The target was a HIT family protein from Streptomyces.

Target sequence: MVRSWPDSLAIAPLTAVTAGHTLVIPRIHVADVGVDPAVSAATMRRAAELASEIGSCNIITSRGELATQSVFHLHLHVLPRRPQDGLALPWSSGSGEWMLREKVAGASDIAMPAAFQVLPMG

Starting antibody Fv, with the heavy chain (HC) and light chain (LC) each numbered sequentially: VH: QVQLQQSGAELVKPGASVKLSCTPSGFIIRRDVMQWVKQRPEQGLEWIGRIEAYVGYTKYDPKFQGKATITADTSSNTAYLQLSSLTSEDTAVYYCASDGLDPEVIGSLYYWGQGTTVTVSS VL: DIEMTQSPSSLGVSVGEKVTMSCKSSQNVVSPDFQQNALAWYQQKPGQSPKLLIYWASNRASGVPDRFTGTGSGTDFTLTISSVKAEDLAVYYCQQSRSGSLTFGAGTKLELK

Computed backbone of the complex, before any changes:
């Protein structure tokens, strides 16, 4: 366990995708990011705290089998980035070919979310 | 305290259908993924499939495609397994199972129902 | 599909004896989604539902005694009971969940001599 909060925890993966790869996980069980946006927001707050300690990083989560989810408990990948670290993203060459060409497909390729999670203004 | 309460034993004739239920207490099925597992007498465990209750998406082991139908009713907090065209090979105990609310056991079947015995006899 | 092969199919032991049992997968079970060994061990006593013992190949579930140890990675996994007790008489199943479809091994039945 890398870090612990009252509402979340962070663990190290067995096989890191990039050096410093961390999984941030809510203590309240939800299957994915869309199930309970309040839980997702609290989890993202903790991932952002880790990100504030890192120079460049990506934060990635997947919902559903088509997005390659196979562990049905919300988890956020915090992926530190370094030059030539080997991690390709959907809008870069290599991975994600069905969505990517040399240029990003039209501006409206991503469907609008069905609903936003409404959070109290802090 | 989480429990998965399953419906009572079924004695059915070949060719009929049966619908089994699984009702959690201590968590909301809408947040979770429910798995179904078959165990024939004196035999091992076989995964039937799962449902992601929030979106209604199902996945089945190919052996049960066409035999099993998994559904959920989030308003009654209940998952269902329907078995069709019953034969003697369907005589078994059927379990529902889900992963735990504890993030340290993610991806494993921590909660199990008591099992429902289905007996197919002519 | 990923096949799970458990051995031996049954094992006779005396109380206090150390026991090992094997689970081998036809493919690496490290989950690309979660980046952990997606391998669990379950204990099932006669007339009862299965009980989770080990998750992520080596982590004991809450309340599982220290005598149970899971080891291994990738394709080869072992469950060890350091000193068998009479209450450990059960069938032990391994289970993979690498890509979200589950596969159980056929089980290892532990019997007292």
């Amino acid at each position: 366990m890398v870090r612990s909060w009252p509402d979340s925890l962070a663990i190290a993966p067995l096989t890191a995708v990039t050096a410093g790869h961390t999984l941030v996980i809510p203590r309240i069980h939800v299957a994915d990011v869309g199930v309970d946006p309040a839980v997702s927001a609290a989890t993202m707050r903790r991932a952002a705290e880790l990100a504030s300690e890192i120079g460049s990083c990506n934060i990635i989560t997947s919902r559903g089998e088509l997005a390659t989810q196979s562990v049905f408990h919300l988890h956020l990948h915090v992926l530190p980035r370094r030059p030539q670290d080997g991690l390709a993203l959907p809008w870069s060459s290599g991975s994600g070919e069905w969505m990517l060409r040399e240029k990003v497909a039209g501006a409206s390729d991503i469907a609008m979310p069905a609903a936003f999670q409404v959070l109290p203004m802090g | 305290q989480v429990q998965l309460q399953q419906s009572g034993a079924e004695l059915v004739k070949p060719g009929a259908s049966v619908k089994l239920s699984c009702t959690p207490s201590g968590f909301i099925i809408r947040r979770d993924v429910m798995q179904w597992v078959k165990q024939r007498p004196e035999q091992g465990l076989e995964w039937i499939g799962r449902i992601e209750a929030y979106v209604g998406y199902t996945k089945y082991d190919p052996k049960f495609q066409g035999k099993a139908t998994i559904t959920a009713d989030t308003s009654s907090n209940t998952a269902y397994l329907q078995l069709s065209s019953l034969t003697s090979e369907d005589t078994a105990v059927y379990y529902c199972a889900s992963d735990g609310l504890d993030p340290e056991v993610i991806g494993s079947l921590y909660y199990w129902g008591q099992g429902t015995t289905v007996t197919v006899s002519s | 599909d990923i096949e799970m092969t458990q051995s031996p199919s049954s094992l006779g032991v005396s109380v206090g004896e150390k026991v090992t049992m094997s689970c081998k997968s036809s493919q690496n079970v490290v989950s690309p989604d979660f980046q952990q060994n997606a391998l669990a061990w379950y204990q099932q006593k006669p007339g009862q539902s299965p009980k989770l013992l080990i998750y992520w190949a080596s982590n004991r579930a809450s309340g599982v005694p220290d005598r149970f140890t899971g080891t291994g990675s990738g394709t080869d996994f072992t469950l060890t009971i350091s000193s068998v007790k009479a209450e450990d008489l059960a069938v032990y199943y391994c289970q993979q969940s690498r890509s979200g479809s589950l596969t159980f091994g056929a089980g290892t039945k532990l019997e007292l001599k």

All structures and binding outcomes here came from computer prediction, and none was measured in an experiment.

The first design made the change HC p.Asp32Ser in CDR-H1, where the aspartate lay against the target's His29 and hydrogen-bonded to it. The change was predicted to boost binding, and the design became the parent. Serine kept the hydrogen bond, so a small neutral donor or acceptor seemed sufficient here. Elsewhere, HC Ile106 shifted from the target's Ile25 to Val71, and HC Arg50 lost its salt bridge to the target's Glu65.

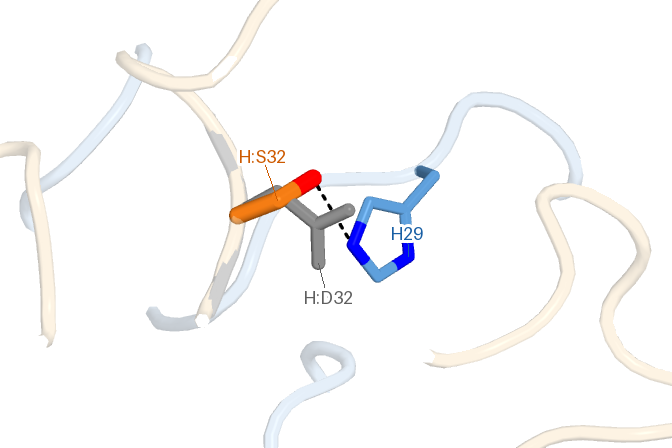
HC p.Asp32Ser beside the target's His29, with the old side chain in gray, the new one in orange and target residues in blue. Only one of the repeated predictions is pictured each time, with dashes for its possible hydrogen bonds; the description keeps to bonds found in a majority of the models.

Next came HC p.Arg31Tyr + p.Gly100Ser. Arg31 rested on the target's Val30 and Val35, made a backbone hydrogen bond with Ala31 and formed a salt bridge with Asp36, while Gly100, in CDR-H3, only grazed His29. The pair ranked better and was carried forward. Tyrosine preserved the valine and backbone contacts and replaced the salt bridge with a hydrogen bond. Ser100 stayed marginal, and HC Glu104 picked up the target's Leu9. Either change could have supplied the gain.

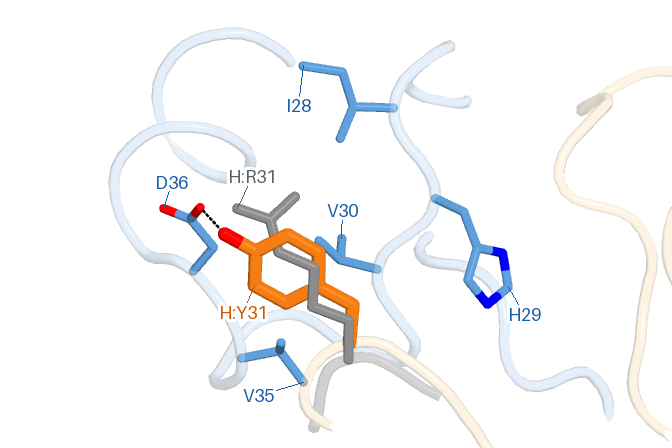
HC p.Arg31Tyr with the target's Val30, Val35 and Asp36.

In LC p.Gln35Thr + p.Ser99Asn, the CDR-L1 glutamine had touched the target's Pro13 and Val17, its backbone pairing with Leu14 and Thr15. Ser99, in CDR-L3, had brushed the target's Gln69 and Ser70. This design ranked worse. Threonine lost the Val17 contact and the bond to Thr15, perhaps because its branched side chain constrained the backbone, though the still peripheral Asn99 may have contributed.

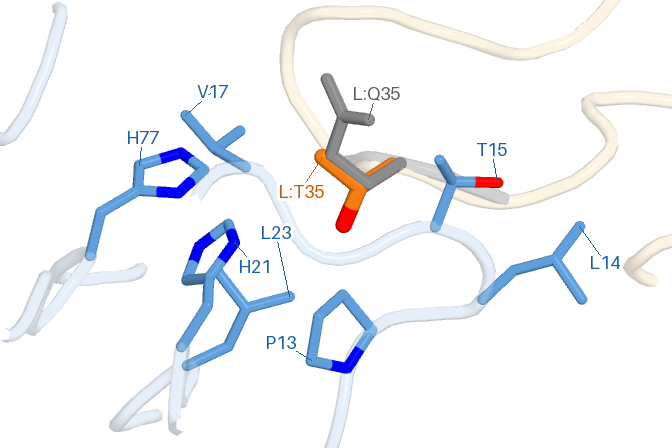
LC p.Gln35Thr near the target's Pro13, Leu14, Thr15 and Val17.

LC p.Ser31Asn replaced a CDR-L1 serine that hydrogen-bonded to the target's Ser70. It was predicted to diminish binding. Asparagine made that bond too, but nearby LC Asp33 lost its backbone hydrogen bond to the target's His75, and HC Ile106 lost contact with the target's Val71. The larger side chain may have nudged the loop out of place.

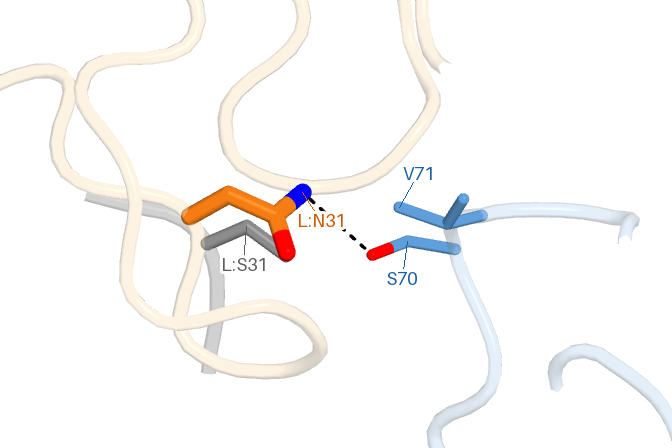
LC p.Ser31Asn next to the target's Ser70 and Val71.

HC p.Leu101Trp enlarged a CDR-H3 residue that leaned on the target's His29. The result ranked worse than the parent. Tryptophan touched the same histidine and reached nothing new, so its extra bulk apparently bought nothing, although the contacts did not explain the decline.

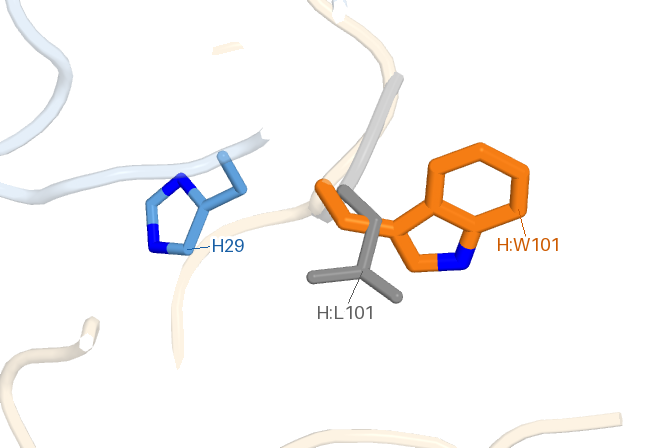
HC p.Leu101Trp and the target's His29.

HC p.Pro103Arg + p.Gly107Lys put positive charges into CDR-H3. The proline had sat against the target's Leu9 and Arg27, and the glycine had skimmed Val71. Predicted binding was greatly diminished, and the antibody could no longer be placed reliably on the target. An arginine near the target's Arg27 might be repelled, and losing proline and glycine together might reshape the loop, but neither change was tested alone.

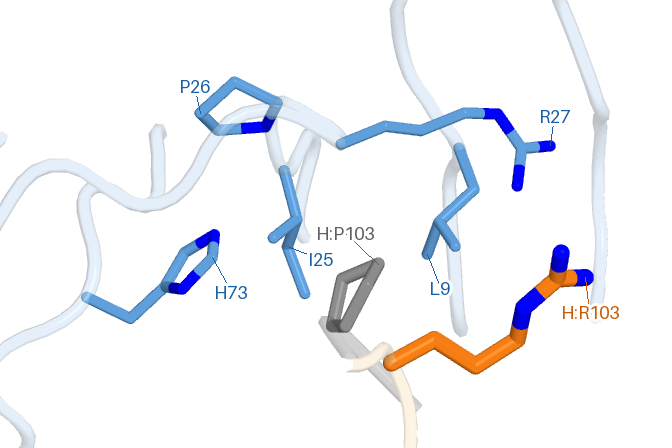
HC p.Pro103Arg, overlaid on the parent's pose, near the target's Leu9, Ile25 and Arg27.

The next design combined HC p.Ile106Pro + LC p.Gln35Gly. Ile106 contacted the target's Ile25, Val71 and His73 in this parent, and Gln35 lay along the stretch from Pro13 to Val17. The combination ranked worse. Proline no longer reached Ile25, while glycine gave up the side-chain contacts but kept the backbone bonds to Leu14 and Thr15. Reduced nonpolar contact on either chain was a plausible cost.

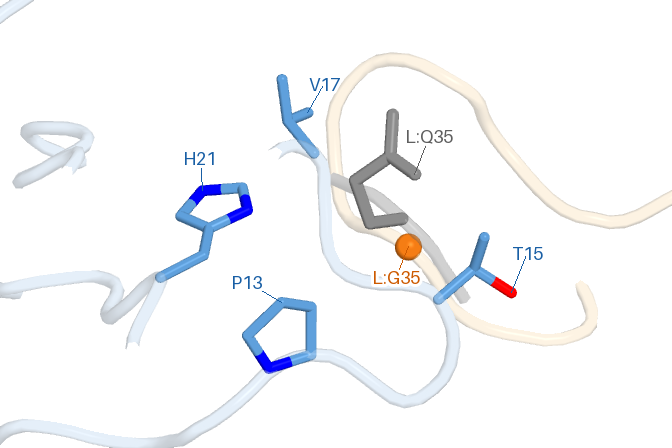
LC p.Gln35Gly alongside the target's Pro13, Thr15 and Val17.

HC p.Tyr31Met replaced the tyrosine that covered the target's Val30 and Val35 and hydrogen-bonded to Asp36. The ranking was essentially unchanged, and the parent stayed. Methionine retained the Val35 contact and the backbone bond to Ala31 but let go of Val30 and Asp36, suggesting that those latter contacts were dispensable.

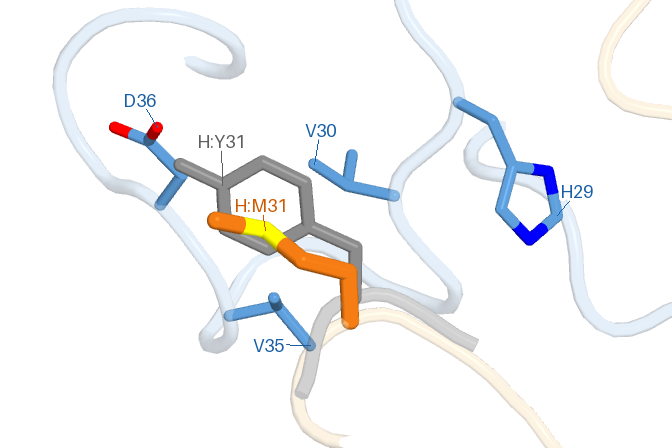
HC p.Tyr31Met with the target's Val30, Val35 and Asp36.

HC p.Leu101Ile + LC p.Asp33Lys altered both the leucine beside the target's His29 and a heavily connected CDR-L1 residue. Asp33 touched the target's Gln69 and Ser70 and hydrogen-bonded to the backbone of Ser70 and Val71. It also bonded to His75, and its own backbone engaged both His75 and His77. This design ranked far worse, with no dependable model of the complex. Lysine cannot accept hydrogen bonds as a carboxylate does, making it the likelier cause, though the isoleucine could not be cleared.

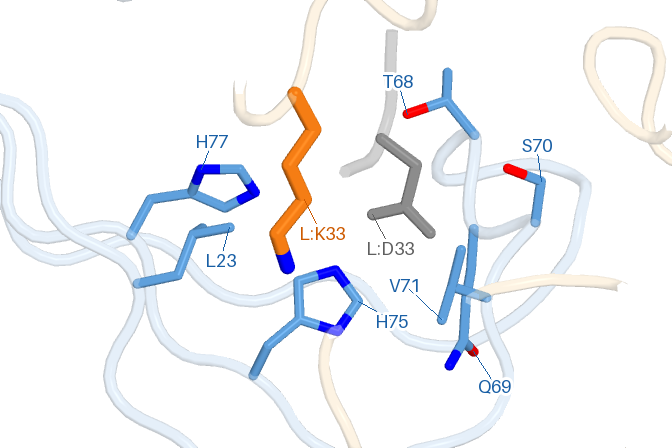
LC p.Asp33Lys, overlaid on the parent's pose, among the target's Gln69, Ser70, Val71, His75 and His77.

In HC p.Arg50Glu + LC p.Ser99Gly, the CDR-H2 arginine had rested against the target's Phe72, and the serine had lightly touched Gln69 and Ser70. The changes were predicted to diminish binding sharply. Glu50 hardly reached Phe72, and Gly99 remained on the fringe. The charge reversal probably mattered, since it put an acid near the target's Glu65, the arginine's salt-bridge partner in the starting design. Added loop flexibility from the glycine may also have played a part.

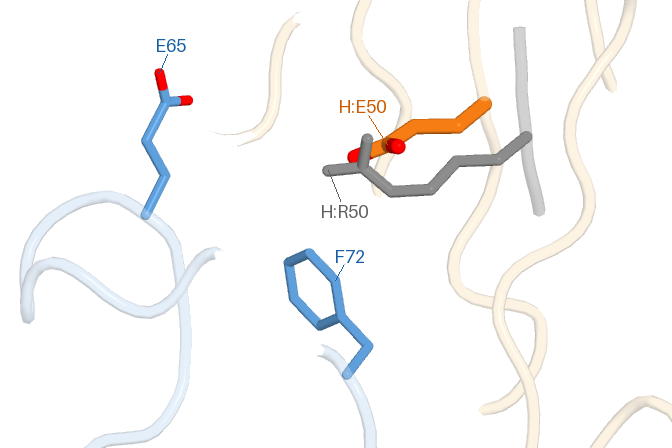
HC p.Arg50Glu near the target's Glu65 and Phe72.

HC p.Tyr54Ser + LC p.Gln35Gly trimmed a CDR-H2 tyrosine lying on the target's Gly34 and Val35, along with the glutamine that touched Pro13 and Val17. The design ranked better and took over as the parent. Ser54 only brushed the target's Val35 and Arg63, and Gly35 again held the backbone bonds to Leu14 and Thr15. Contacts were lost overall, so they did not explain the gain, and the credit could not be divided. Still, Gly35 was evidently tolerable, which pointed to the proline as the problem in their earlier pairing.

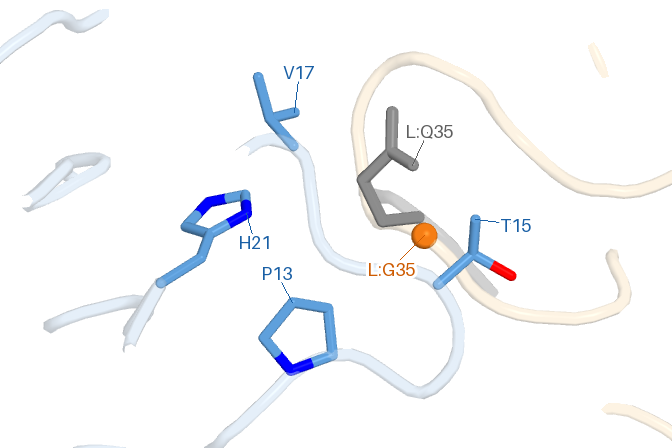
LC p.Gln35Gly with the target's Pro13, Thr15 and Val17.

HC p.Asp99Leu + LC p.Ser31Asn followed. In the new parent, the CDR-H3 aspartate had no consistent target contact, and Ser31 just skirted the target's Ser70 and Val71. The pair ranked worse. Leucine reached the target's His29 and Phe72, and asparagine bonded to Ser70, but LC Asp33 lost its Gln69 contact and its backbone bond to His75. The new contacts may have come at the expense of more useful ones.

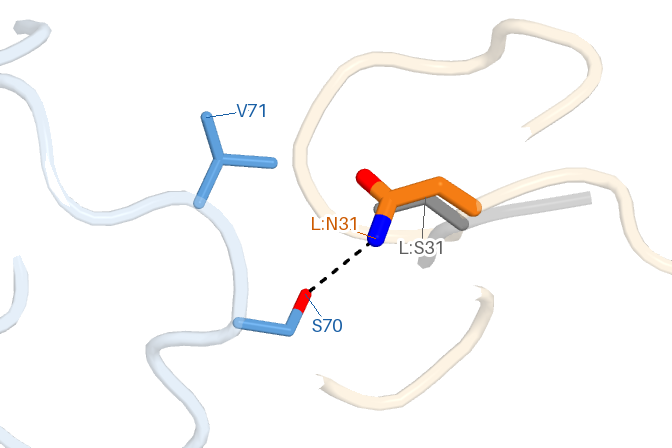
LC p.Ser31Asn beside the target's Ser70 and Val71.

HC p.Ile106Pro + LC p.Ser31Asn changed the isoleucine, now touching only the target's His73, and the serine at the edge of Ser70 and Val71. Predicted binding diminished steeply. Proline contacted Val71 instead of His73, and although Asn31 bonded to Ser70, LC Asp33 lost its backbone bonds to the target's His75 and His77. Both designs containing Pro106 had now ranked worse, consistent with a backbone constraint that suited CDR-H3 poorly.

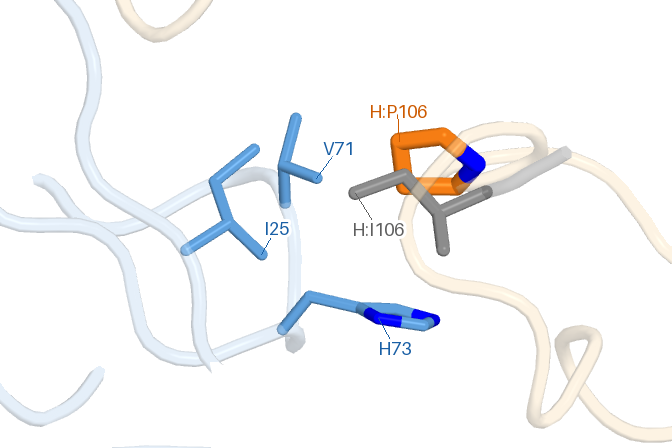
HC p.Ile106Pro among the target's Ile25, Val71 and His73.

HC p.Tyr31Arg restored the original residue at the position contacting the target's Val30, Ala31, Val35 and Asp36. It ranked about level with the parent and was not kept. Arginine held the same partners and remade the salt bridge to Asp36. The position thus appeared to accept several sizeable side chains, hinting that the earlier gain owed something to HC Ser100, although the background had changed since then.

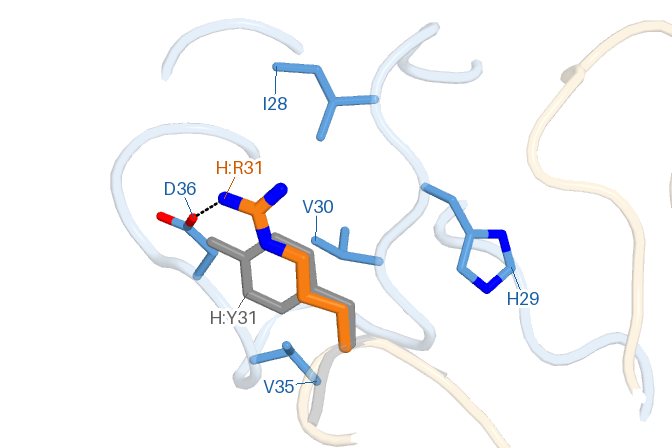
HC p.Tyr31Arg with the target's Val30, Val35 and Asp36.

HC p.Gly107Asn + LC p.Ser31Asn enlarged residues that both grazed the target's Val71, the serine also approaching Ser70. This was predicted to diminish binding. Asn107 settled against Val71 and Asn31 bonded to Ser70. LC Asp33 gained contacts with those same target residues but lost its backbone bonds to His75 and His77, while LC Arg98 lost its bond to Ser70. Crowding around this target loop was a possible reason.

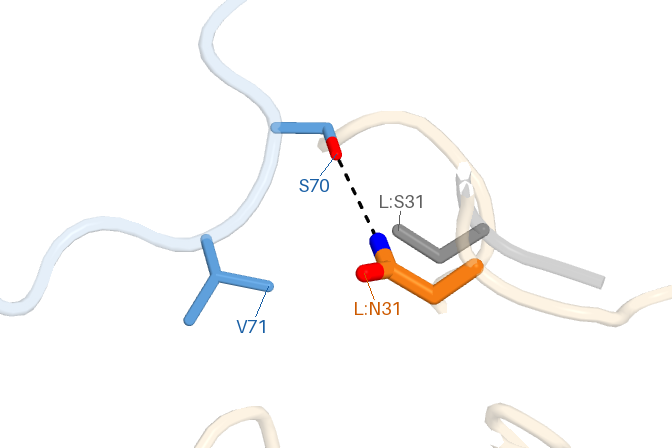
LC p.Ser31Asn and the target's Ser70 and Val71.

In HC p.Val55Thr + LC p.Ser31Asn, the CDR-H2 valine had made only glancing contact with the target's Arg63, as had the serine with Ser70 and Val71. Predicted binding held roughly steady, so the parent remained. Thr55 stayed marginal, but neighboring HC Ser54 gained a hydrogen bond to Arg63, and Asn31 bonded to Ser70. LC Asp33 again lost its backbone bonds to the target's His75 and His77, this time gaining a side-chain bond to His77. The new bonds may have offset the losses.

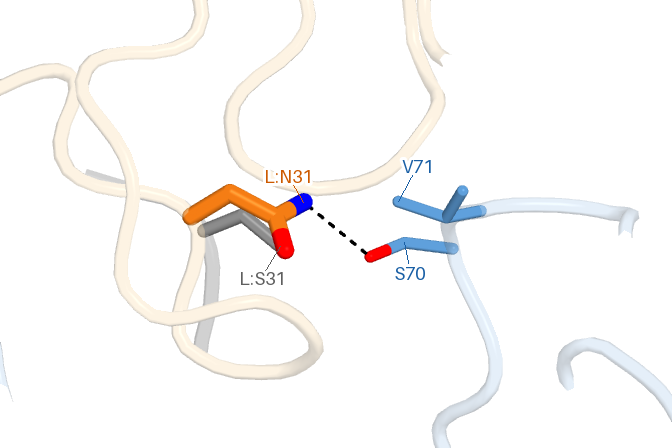
LC p.Ser31Asn close to the target's Ser70 and Val71.

LC p.Ser97Phe + p.Ser99Phe swapped in aromatic rings for CDR-L3 serines that lay just within reach of the target's Ser70. The design ranked worse. Phe97 remained peripheral, Phe99 found no lasting partner, and LC Asp33 traded its backbone bond to the target's His75 for another bond to Ser70. This polar edge seemed to offer the rings little to cover.

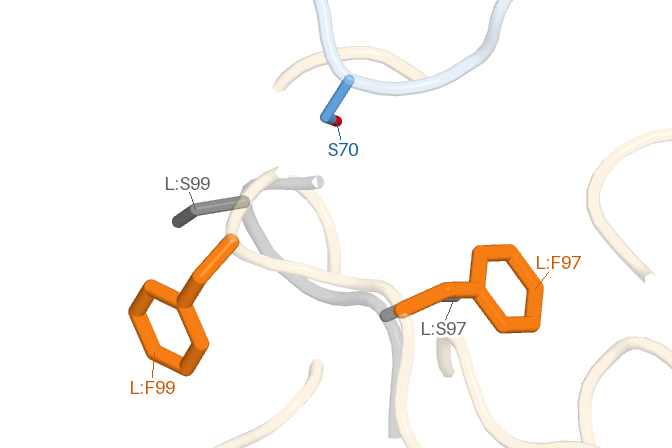
LC p.Ser97Phe + p.Ser99Phe near the target's Ser70.

The best design overall carried HC p.Arg31Tyr + p.Asp32Ser + p.Tyr54Ser + p.Gly100Ser + LC p.Gln35Gly. It ranked far better than the starting antibody, and its interface was modelled with confidence.

Final sequence: VH: QVQLQQSGAELVKPGASVKLSCTPSGFIIRYSVMQWVKQRPEQGLEWIGRIEASVGYTKYDPKFQGKATITADTSSNTAYLQLSSLTSEDTAVYYCASDSLDPEVIGSLYYWGQGTTVTVSS VL: DIEMTQSPSSLGVSVGEKVTMSCKSSQNVVSPDFGQNALAWYQQKPGQSPKLLIYWASNRASGVPDRFTGTGSGTDFTLTISSVKAEDLAVYYCQQSRSGSLTFGAGTKLELK

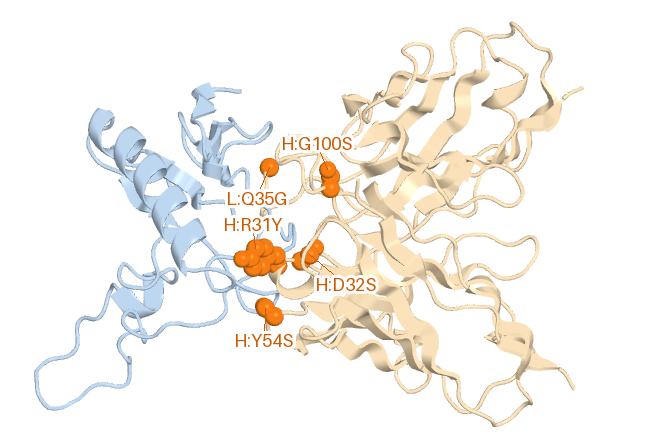
The final complex, with the target in pale blue, the antibody in pale orange and side chains that differ from the start as orange spheres.

On the light chain, the predictions favored an intact CDR-L1. LC Asp33 supplied a compact hydrogen-bonding group for the target's Ser70, Val71 and His75, with its backbone also engaging His77. LC Phe34, never varied, covered a largely nonpolar patch formed by the target's Ile11, Leu23, Ile25, Val71 and His75. At LC position 35, backbone pairing with the target's Leu14 and Thr15 seemed to matter more than having a side chain.

On the heavy chain, they favored a small polar Ser32 and a moderately sized Leu101 at the target's His29, Pro103 against Leu9 and Arg27, and Ile106 by His73. Positive charge suited the target's Glu65, which formed salt bridges with HC Arg50 and Lys59 in the best design, while HC Val33 and Arg50 lay against the target's Phe72. HC position 31 accepted tyrosine, arginine or methionine, each keeping the backbone bond to the target's Ala31 and the contact with Val35. A large ring at HC position 54 was not required.

The predictions argued against reversing the charge at LC Asp33 or HC Arg50, adding positive residues at HC positions 103 and 107, and placing proline at HC position 106, though all of these were tested only in pairs. Extra bulk at HC position 101 or around the target's Ser70 and Val71 never helped, and asparagine at LC position 31 was at best neutral. The modelled interface generally fared better when the existing hydrogen bonds were left room than when larger side chains reached for more.